# An antibody Fv against a viral thioredoxin domain

A proline lay in the middle of the site, on a loop between two isoleucines, with an aspartate just beyond it. The target was a thioredoxin domain-containing protein from unclassified Zierdtviridae, possibly one domain of a longer chain. All structures and outcomes described here were computed, and none came from an assay.

Target sequence: MTGLNPERVDQKYLDENVLHREGTPHLVYVTGDDDFYKRLVYPVLEEVISSTDGDMTVVEVDAFGDATFPADYQVLFVPTMFFFRRGEVQQSVTGIIPTDILMELARGACKPTTAEMLAEQLREAQEKTGQG

Starting Fv: VH: QVQLQQSDAELVKPGASVKISCKASGYTFDTNFTHWAKQKPEQGLEWIGYISLFFGIIKYNEKFKGKATLTADKSSSTAYMQLNSLTSEDSAVYFCKRDDSVHWGQGTTLTVSS VL: DIQMTQSPASLSVSVGETVTITCRASENVGNALAWYQQKQGKSPQLLVYAASNLLDGVPSRFSGSGSGTQYSLKINSLQSEDFGSYYCQHIYSTPETFGGGTRLEIK

This is the structural model for those sequences.
Amino acid sequence: MTGLNPERVDQKYLDENVLHREGTPHLVYVTGDDDFYKRLVYPVLEEVISSTDGDMTVVEVDAFGDATFPADYQVLFVPTMFFFRRGEVQQSVTGIIPTDILMELARGACKPTTAEMLAEQLREAQEKTGQG
Amino acid sequence: QVQLQQSDAELVKPGASVKISCKASGYTFDTNFTHWAKQKPEQGLEWIGYISLFFGIIKYNEKFKGKATLTADKSSSTAYMQLNSLTSEDSAVYFCKRDDSVHWGQGTTLTVSS
Amino acid sequence: DIQMTQSPASLSVSVGETVTITCRASENVGNALAWYQQKQGKSPQLLVYAASNLLDGVPSRFSGSGSGTQYSLKINSLQSEDFGSYYCQHIYSTPETFGGGTRLEIK
């Protein structure tokens, strides 16, 4: 009943599956203990994965564990999500994100996208912006 | 601790505009989404829209486009909703909330009266 | 737009009884569904998030269930403080529509 429970992974997993040019699409969720936001997000992550036609793997990294990834990627706040493809960060976000925005970012990161496609997605989102 | 403090109740005449505020504290305001909802007496809740300054995103329920305008000010950590061309149908309690659905403002009662 | 049909609209029950409130979504909402309790004059208070997760501090007599398009809130052994209004909301996509509400009154 709790939905998807991403596997917590170590640095070896990240090096072998994410952080190289043949790395597959991943959402790397960096969190600490007792992160309330992940309780909101994890049950709906099945829909996030299905919005990518099952291409994206979701994993969890302990911000305070043995992995070097949080320091290497300068994670200052938790939670922080990184969308990876072919060893490259496609997008990173910190904090609470509506489900529809999360699905758009995940979909964009799974395609063999150039910076232009990511810029287009961001531009389309910005065209909905009012005066702040 | 997270708090959302809304502006005081308003009594206004038809045709006027009003701007309701929602001041945030205890969290990083600009990277979070603020949602707005309307509740008429003895009626249900209606979702109006959300805004985030960091993402540069505003989305509206189509029903409220033209009626409501959402803005925010980073320096004061305050979200605003302006309601235009007020009629008696706009008399309601208006709420702001965080995207987590846990933290709501206390509500702002708007009364539109001749 | 995804419509949320909530039932019953009102219900009069005695303390100690079990209550079930339902919400039907016009489309799959992917467990992105919340349940709120609202006391008169107050803002809504979250009870259940992501369809079935009870917010810390909410009494265990409350439970949420369902998936896809069918969702329920159950209150076992109703207490006098449970009267008020109840709402579901999907947060799957915009507009994040609420159900029409259920007024729960103590008989």

Binder residues carry H: or L: for the heavy or light chain, and target residues have no prefix. Numbering is sequential along each chain, without an antibody numbering scheme.

At the start, the heavy chain covered the proline, P98, and the aspartate, D100. The light chain lay along the helical stretch from F36 to E47.

## The proline loop and the neighbouring helix

Trial 1 combined H:F33M, H:I58K and L:S52Y. H:F33 in CDR-H1 rested against P98, while the other two residues had no steady contact. With these substitutions, engagement was predicted to be impaired, and the starting design stayed. The variant could not be placed reliably. Aromatic rings stack well on proline, so losing one may have mattered, but no substitution was tested alone.

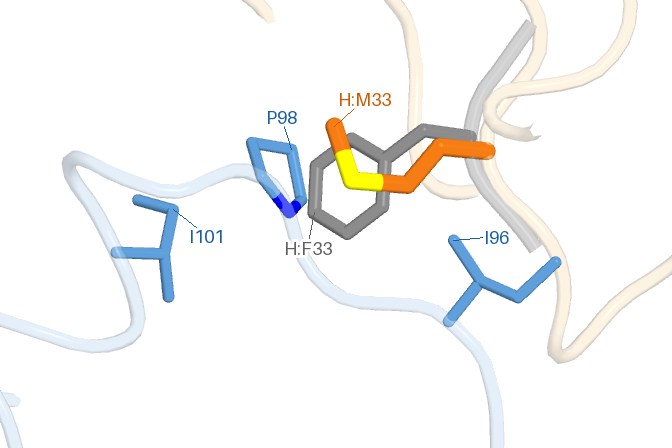
H:F33M near I96, P98 and I101, overlaid on the earlier pose, with the old side chain gray, the new one orange and target residues blue. The close-ups each come from a single predicted structure, whose polar contacts are dashed; the text counts only contacts that most of the models share.

Trial 2 made L:A32L in CDR-L1, where the alanine only grazed V44. The prediction marked it as affinity-enhancing, and it became the best design so far. The leucine reached P43, V44, E47 and T99, probably filling a partly nonpolar space that a methyl group had left open.

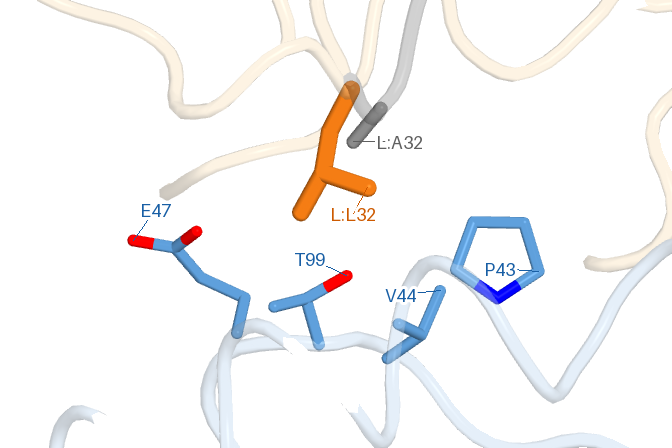
L:A32L with P43, V44, E47 and T99.

Trial 3 brought together H:Y50R, L:S52G and L:N53T. H:Y50 in CDR-H2 lay against P98 and hydrogen-bonded to D100, L:S52 had no steady contact, and L:N53 brushed P43. This variant was predicted to bind far worse and was dropped. No dependable pose emerged. Arginine could in principle pair with D100 but may have replaced the ring poorly, although the light-chain changes could also have contributed.

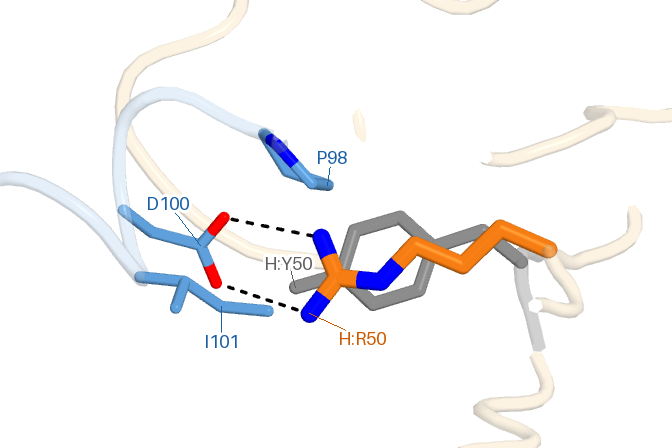
H:Y50R with P98, D100 and I101.

## CDR-L3 and the acidic residues

Trial 4 introduced L:N53Y, L:Y92R and L:E96Y. L:N53 skimmed P43, L:Y92 leaned on E47, and L:E96 sat near the like charge of D100. The prediction placed the variant above the best design so far, which it replaced.

L:Y53 now met R39, and L:R92 formed a salt bridge with E47. L:Y96 touched P98 and hydrogen-bonded to the D100 side chain and the backbone of T99 and D100, while L:L32 lost T99. Removing a repulsion and adding a charge pair both suited this acidic surface, but their shares of the gain could not be separated.

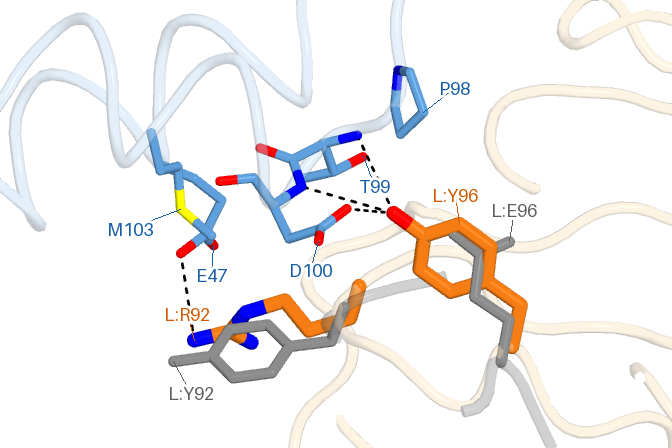
L:Y92R and L:E96Y with E47, P98, T99, D100 and M103.

In trial 5 the binder was altered by L:I91N, at a residue whose backbone hydrogen-bonded to T99. Its modelled grip stayed about the same, and the substitution was not kept. The bond survived, as expected for one that needs no side chain. A salt bridge from H:K59 to E104 disappeared at no evident cost.

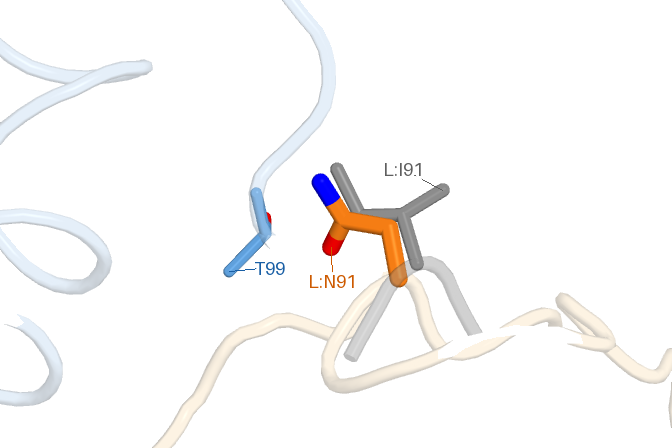
L:I91N beside T99.

## Around P98 and P43

Trial 6 tested H:H35I, at a CDR-H1 histidine that only just reached P98. Predicted affinity fell sharply, and the histidine stayed. The isoleucine made no steady contact, H:D99 lost I97 and P98, and H:K59 lost E104. The histidine may therefore have supported neighbouring CDR-H3 more than it gripped the target.

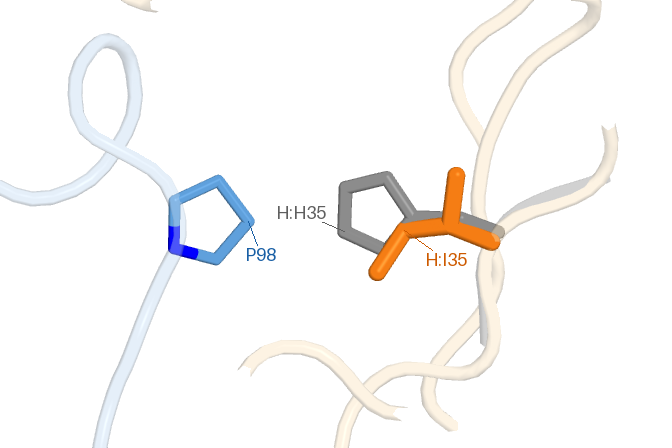
H:H35I beside P98.

Trial 7 made H:Y50L, replacing a tyrosine that touched P98, D100 and I101 and hydrogen-bonded to D100. Engagement was predicted to be badly impaired, so the variant was set aside. It had no reliable pose. Leucine offered neither a flat ring nor a hydroxyl, which suggested that hydrophobicity alone was insufficient here.

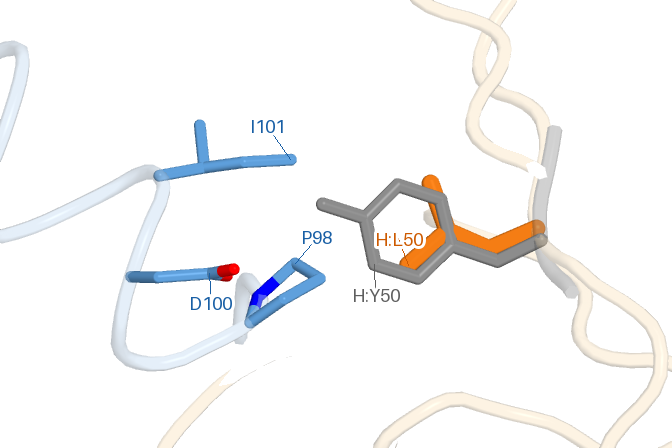
H:Y50L with P98, D100 and I101.

Trial 8 applied L:L32A to the leucine lying against P43 and V44. The prediction classed it as strongly affinity-reducing, and the leucine remained. The model could not settle on a pose. Together with trial 2, this indicated that nonpolar bulk mattered here, even with the trial 4 substitutions in place.

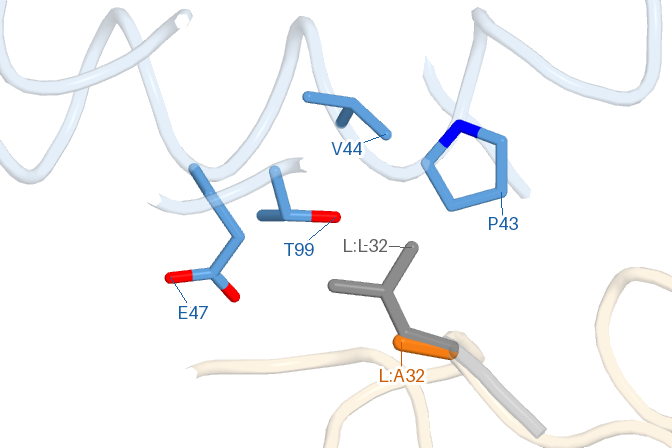
L:L32A near P43, V44, E47 and T99, superimposed on the earlier pose.

## CDR-H1 and the surrounding loops

Trial 9 paired H:T31N with L:I91N. H:T31 had no steady contact, and L:I91 held T99 through its backbone. The pair was predicted to bind better and was carried forward. H:N31 hydrogen-bonded to the T94 backbone and touched I97, H:F29 gained F77, and L:N91 kept the T99 bond. Since L:I91N alone had been neutral, H:T31N was the likelier cause, perhaps because its amide reached a backbone group that threonine could not.

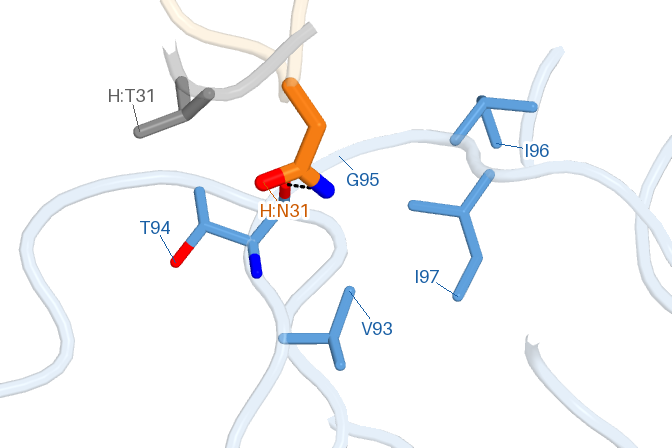
H:T31N with V93, T94, G95, I96 and I97.

Trial 10 made L:S93K, at a CDR-L3 serine with no lasting target contact. The prediction put it roughly level with the best design so far, and it was not adopted. The lysine found no partner either. Added positive charge apparently did little without an acid in reach.

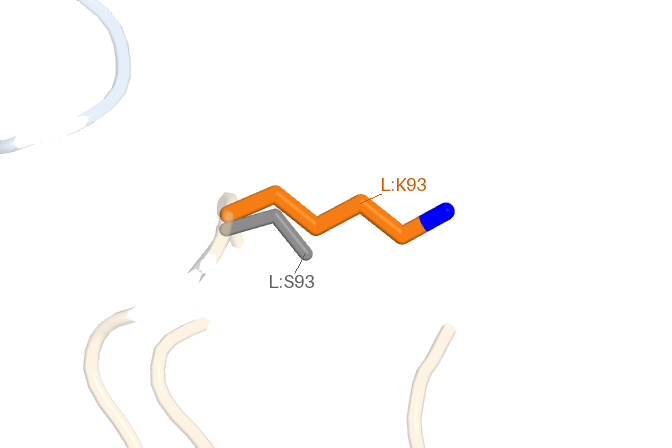
L:S93K, with no target residue near enough to be drawn.

Trial 11 altered the binder by H:Y50G, removing the side chain that met P98, D100 and I101. The modelled grip loosened greatly, and the tyrosine was retained. No trustworthy pose was found. Glycine presumably left a hollow and gave D100 no hydroxyl to bond with.

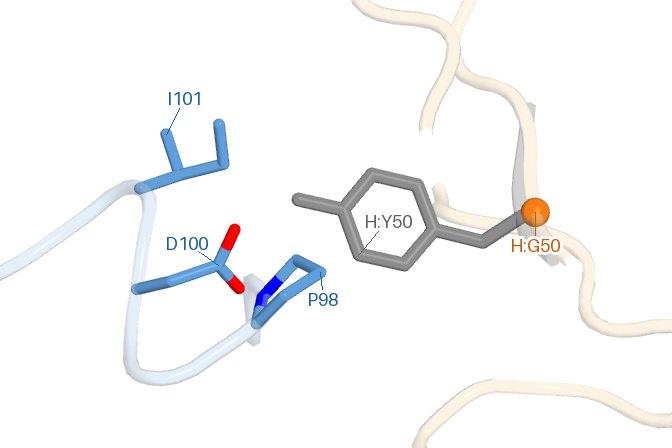
H:Y50G near P98, D100 and I101, laid over the earlier pose.

Trial 12 combined H:N31H and H:D100N. H:N31 held the T94 backbone and touched I97, while H:D100 in CDR-H3 lay against F36. Predicted affinity dropped steeply, and neither was kept.

H:H31 touched F77 instead. H:N100 met Y37 and L40 and hydrogen-bonded to the I97 backbone, and H:F55 gained V93 and I97. However, H:F29 lost F77, H:V102 lost F36 and L:Y53 lost R39. The new contacts seemed not to compensate, though neither substitution could be singled out.

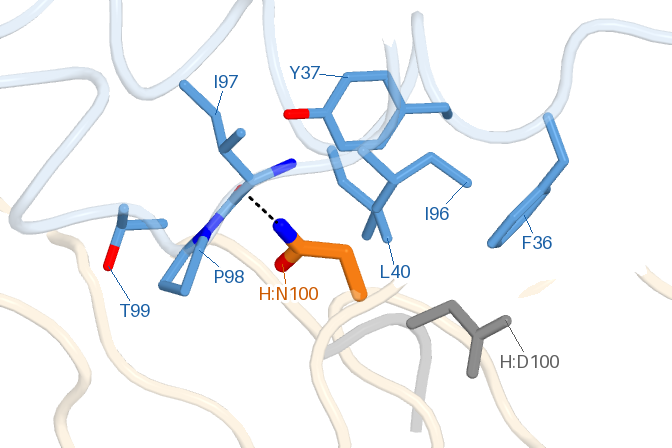
H:D100N with F36, Y37, L40 and the stretch from I96 to T99.

## The surface around target D100

Trial 13 tested H:Y50H, H:D99E and L:Y53Q. H:Y50 contacted P98, D100 and I101, H:D99 touched I96 and P98, and L:Y53 rested on R39. Engagement was predicted to be much weaker, and the set was discarded.

The pose shifted. H:H50 only brushed P98 and L:Q53 had no steady contact, although H:E99 added I97. The H:K59 salt bridge to D100 and the L:N91 bond to T99 were lost. The damage could have come from any of the three, but it fitted a need for tyrosine at H:50.

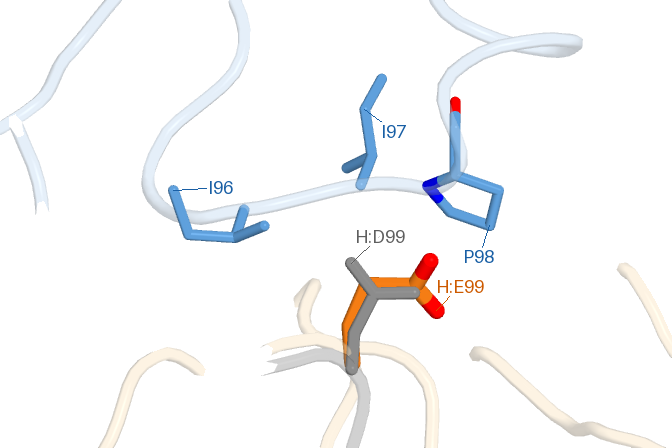
H:D99E with I96, I97 and P98.

Trial 14 made H:D30W, H:V102M and L:Y96K. H:D30 grazed T94 and G95, H:V102 touched F36, and L:Y96 lay on P98 while hydrogen-bonding to T99 and D100. The prediction labelled the set strongly affinity-reducing, and it went no further.

L:K96 formed a salt bridge with D100 but gave up the ring contact and backbone bonds. H:M102 kept F36, H:W30 found no steady partner, and nearby H:F29 and H:N31 lost F77 and I97, respectively. Either the missing tyrosine or a disturbed CDR-H1 could have outweighed the new charge pair.

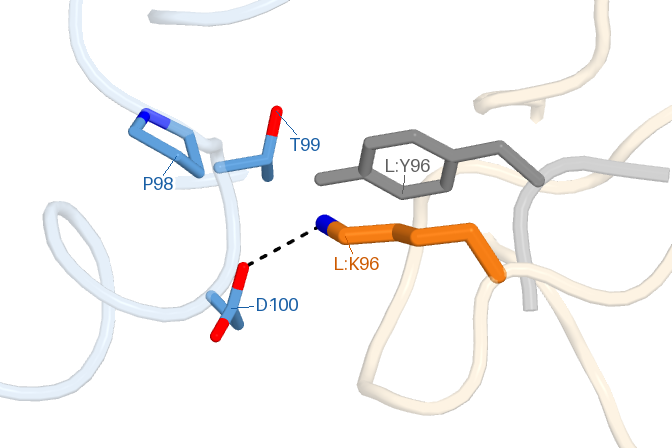
L:Y96K with P98, T99 and D100.

Trial 15 made H:K59E, at a CDR-H2 lysine that formed salt bridges with D100 and E104. This variant was predicted to bind far worse, so the lysine stayed. The glutamate made no steady contact, H:Y50 loosened against D100, and CDR-H1 lost contacts with F77 and I97. Reversing the charge probably turned attraction into repulsion.

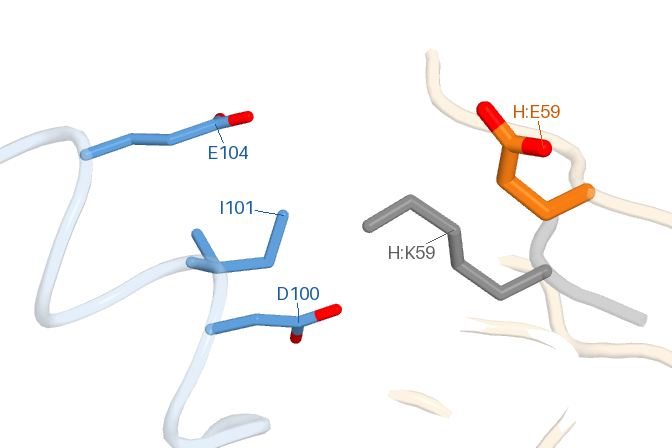
H:K59E with D100, I101 and E104.

## The edges of the site

Trial 16 combined H:N32D, H:V102A and L:N31K. H:N32 had no steady contact, H:V102 sat against F36, and L:N31 brushed P43. The prediction ranked the variant above the best design so far, and all three were kept.

H:D32 still had no partner, H:A102 retained F36, and L:K31 lightly touched L4 and P43. H:D100 gained contact and a hydrogen bond with Y37, while H:N31 lost I97. The smaller alanine may have let CDR-H3 settle closer, but no trial isolated it.

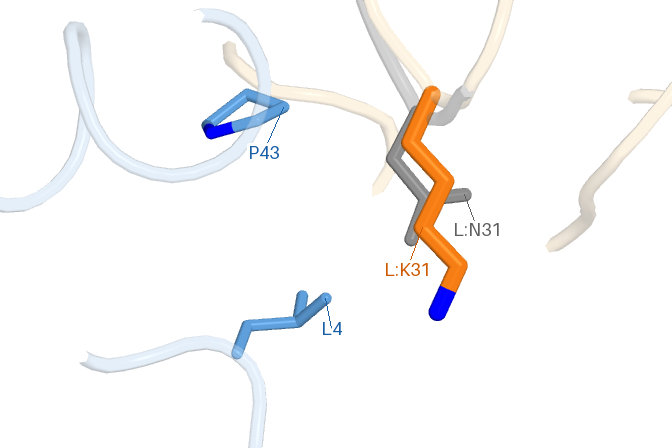
L:N31K with L4 and P43.

Trial 17 altered the binder by H:T28S, H:I57L and L:N91Y. H:T28 had no steady contact, H:I57 touched I101, and the L:N91 backbone bonded to T99. The modelled grip was much looser, and the variant was rejected. Those contacts persisted and H:F55 gained I97, so the contacts did not explain the loss.

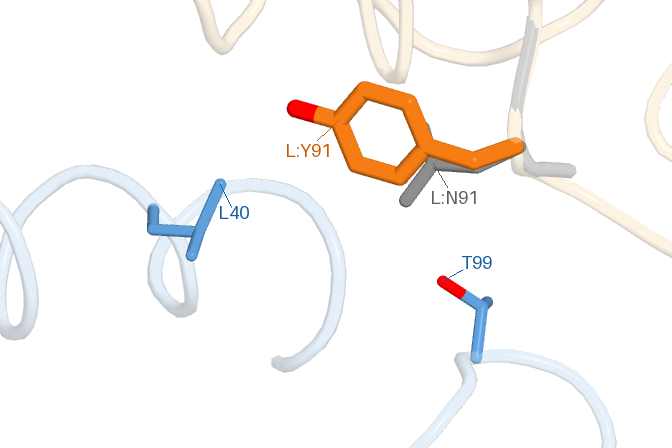
L:N91Y with L40 and T99.

## The resulting complex

The best design overall came from trial 16. It carried H:T31N, H:N32D, H:V102A, L:N31K, L:A32L, L:N53Y, L:I91N, L:Y92R and L:E96Y. It was predicted to bind far better than the start, with a confidently modelled interface.

Final Fv: VH: QVQLQQSDAELVKPGASVKISCKASGYTFDNDFTHWAKQKPEQGLEWIGYISLFFGIIKYNEKFKGKATLTADKSSSTAYMQLNSLTSEDSAVYFCKRDDSAHWGQGTTLTVSS VL: DIQMTQSPASLSVSVGETVTITCRASENVGKLLAWYQQKQGKSPQLLVYAASYLLDGVPSRFSGSGSGTQYSLKINSLQSEDFGSYYCQHNRSTPYTFGGGTRLEIK

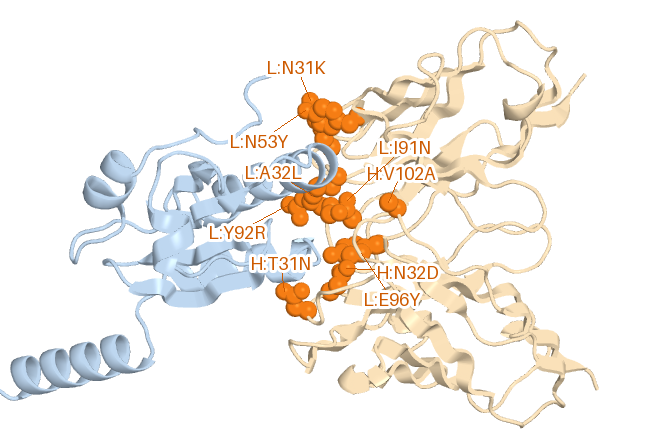
The final complex, with the target pale blue, the binder pale orange and side chains that differ from the start as orange spheres.

## What this target wants

Around P98, D100 and I101, the predictions favored aromatic rings with well-placed polar groups. Tyrosine at H:50 had the strongest support, and it worked alongside H:F33 and L:Y96, which were changed only in combinations. Histidine at H:35 mattered despite little direct contact.

The acidic residues favored positive partners within reach: lysine at H:59 for D100 and, less certainly, arginine at L:92 for E47. The helix favored leucine at L:32 against P43 and V44. F36 was covered by L:L46, L:Y49, L:L55 and CDR-H3, where H:D100 also bonded to Y37. Asparagine was the likely preference at H:31, near T94.

The predictions argued against losing the H:50 tyrosine, shrinking L:32 to alanine, putting isoleucine at H:35, or facing D100 with another acid. A new salt bridge or extra contacts did not rescue variants that had disturbed the existing fit.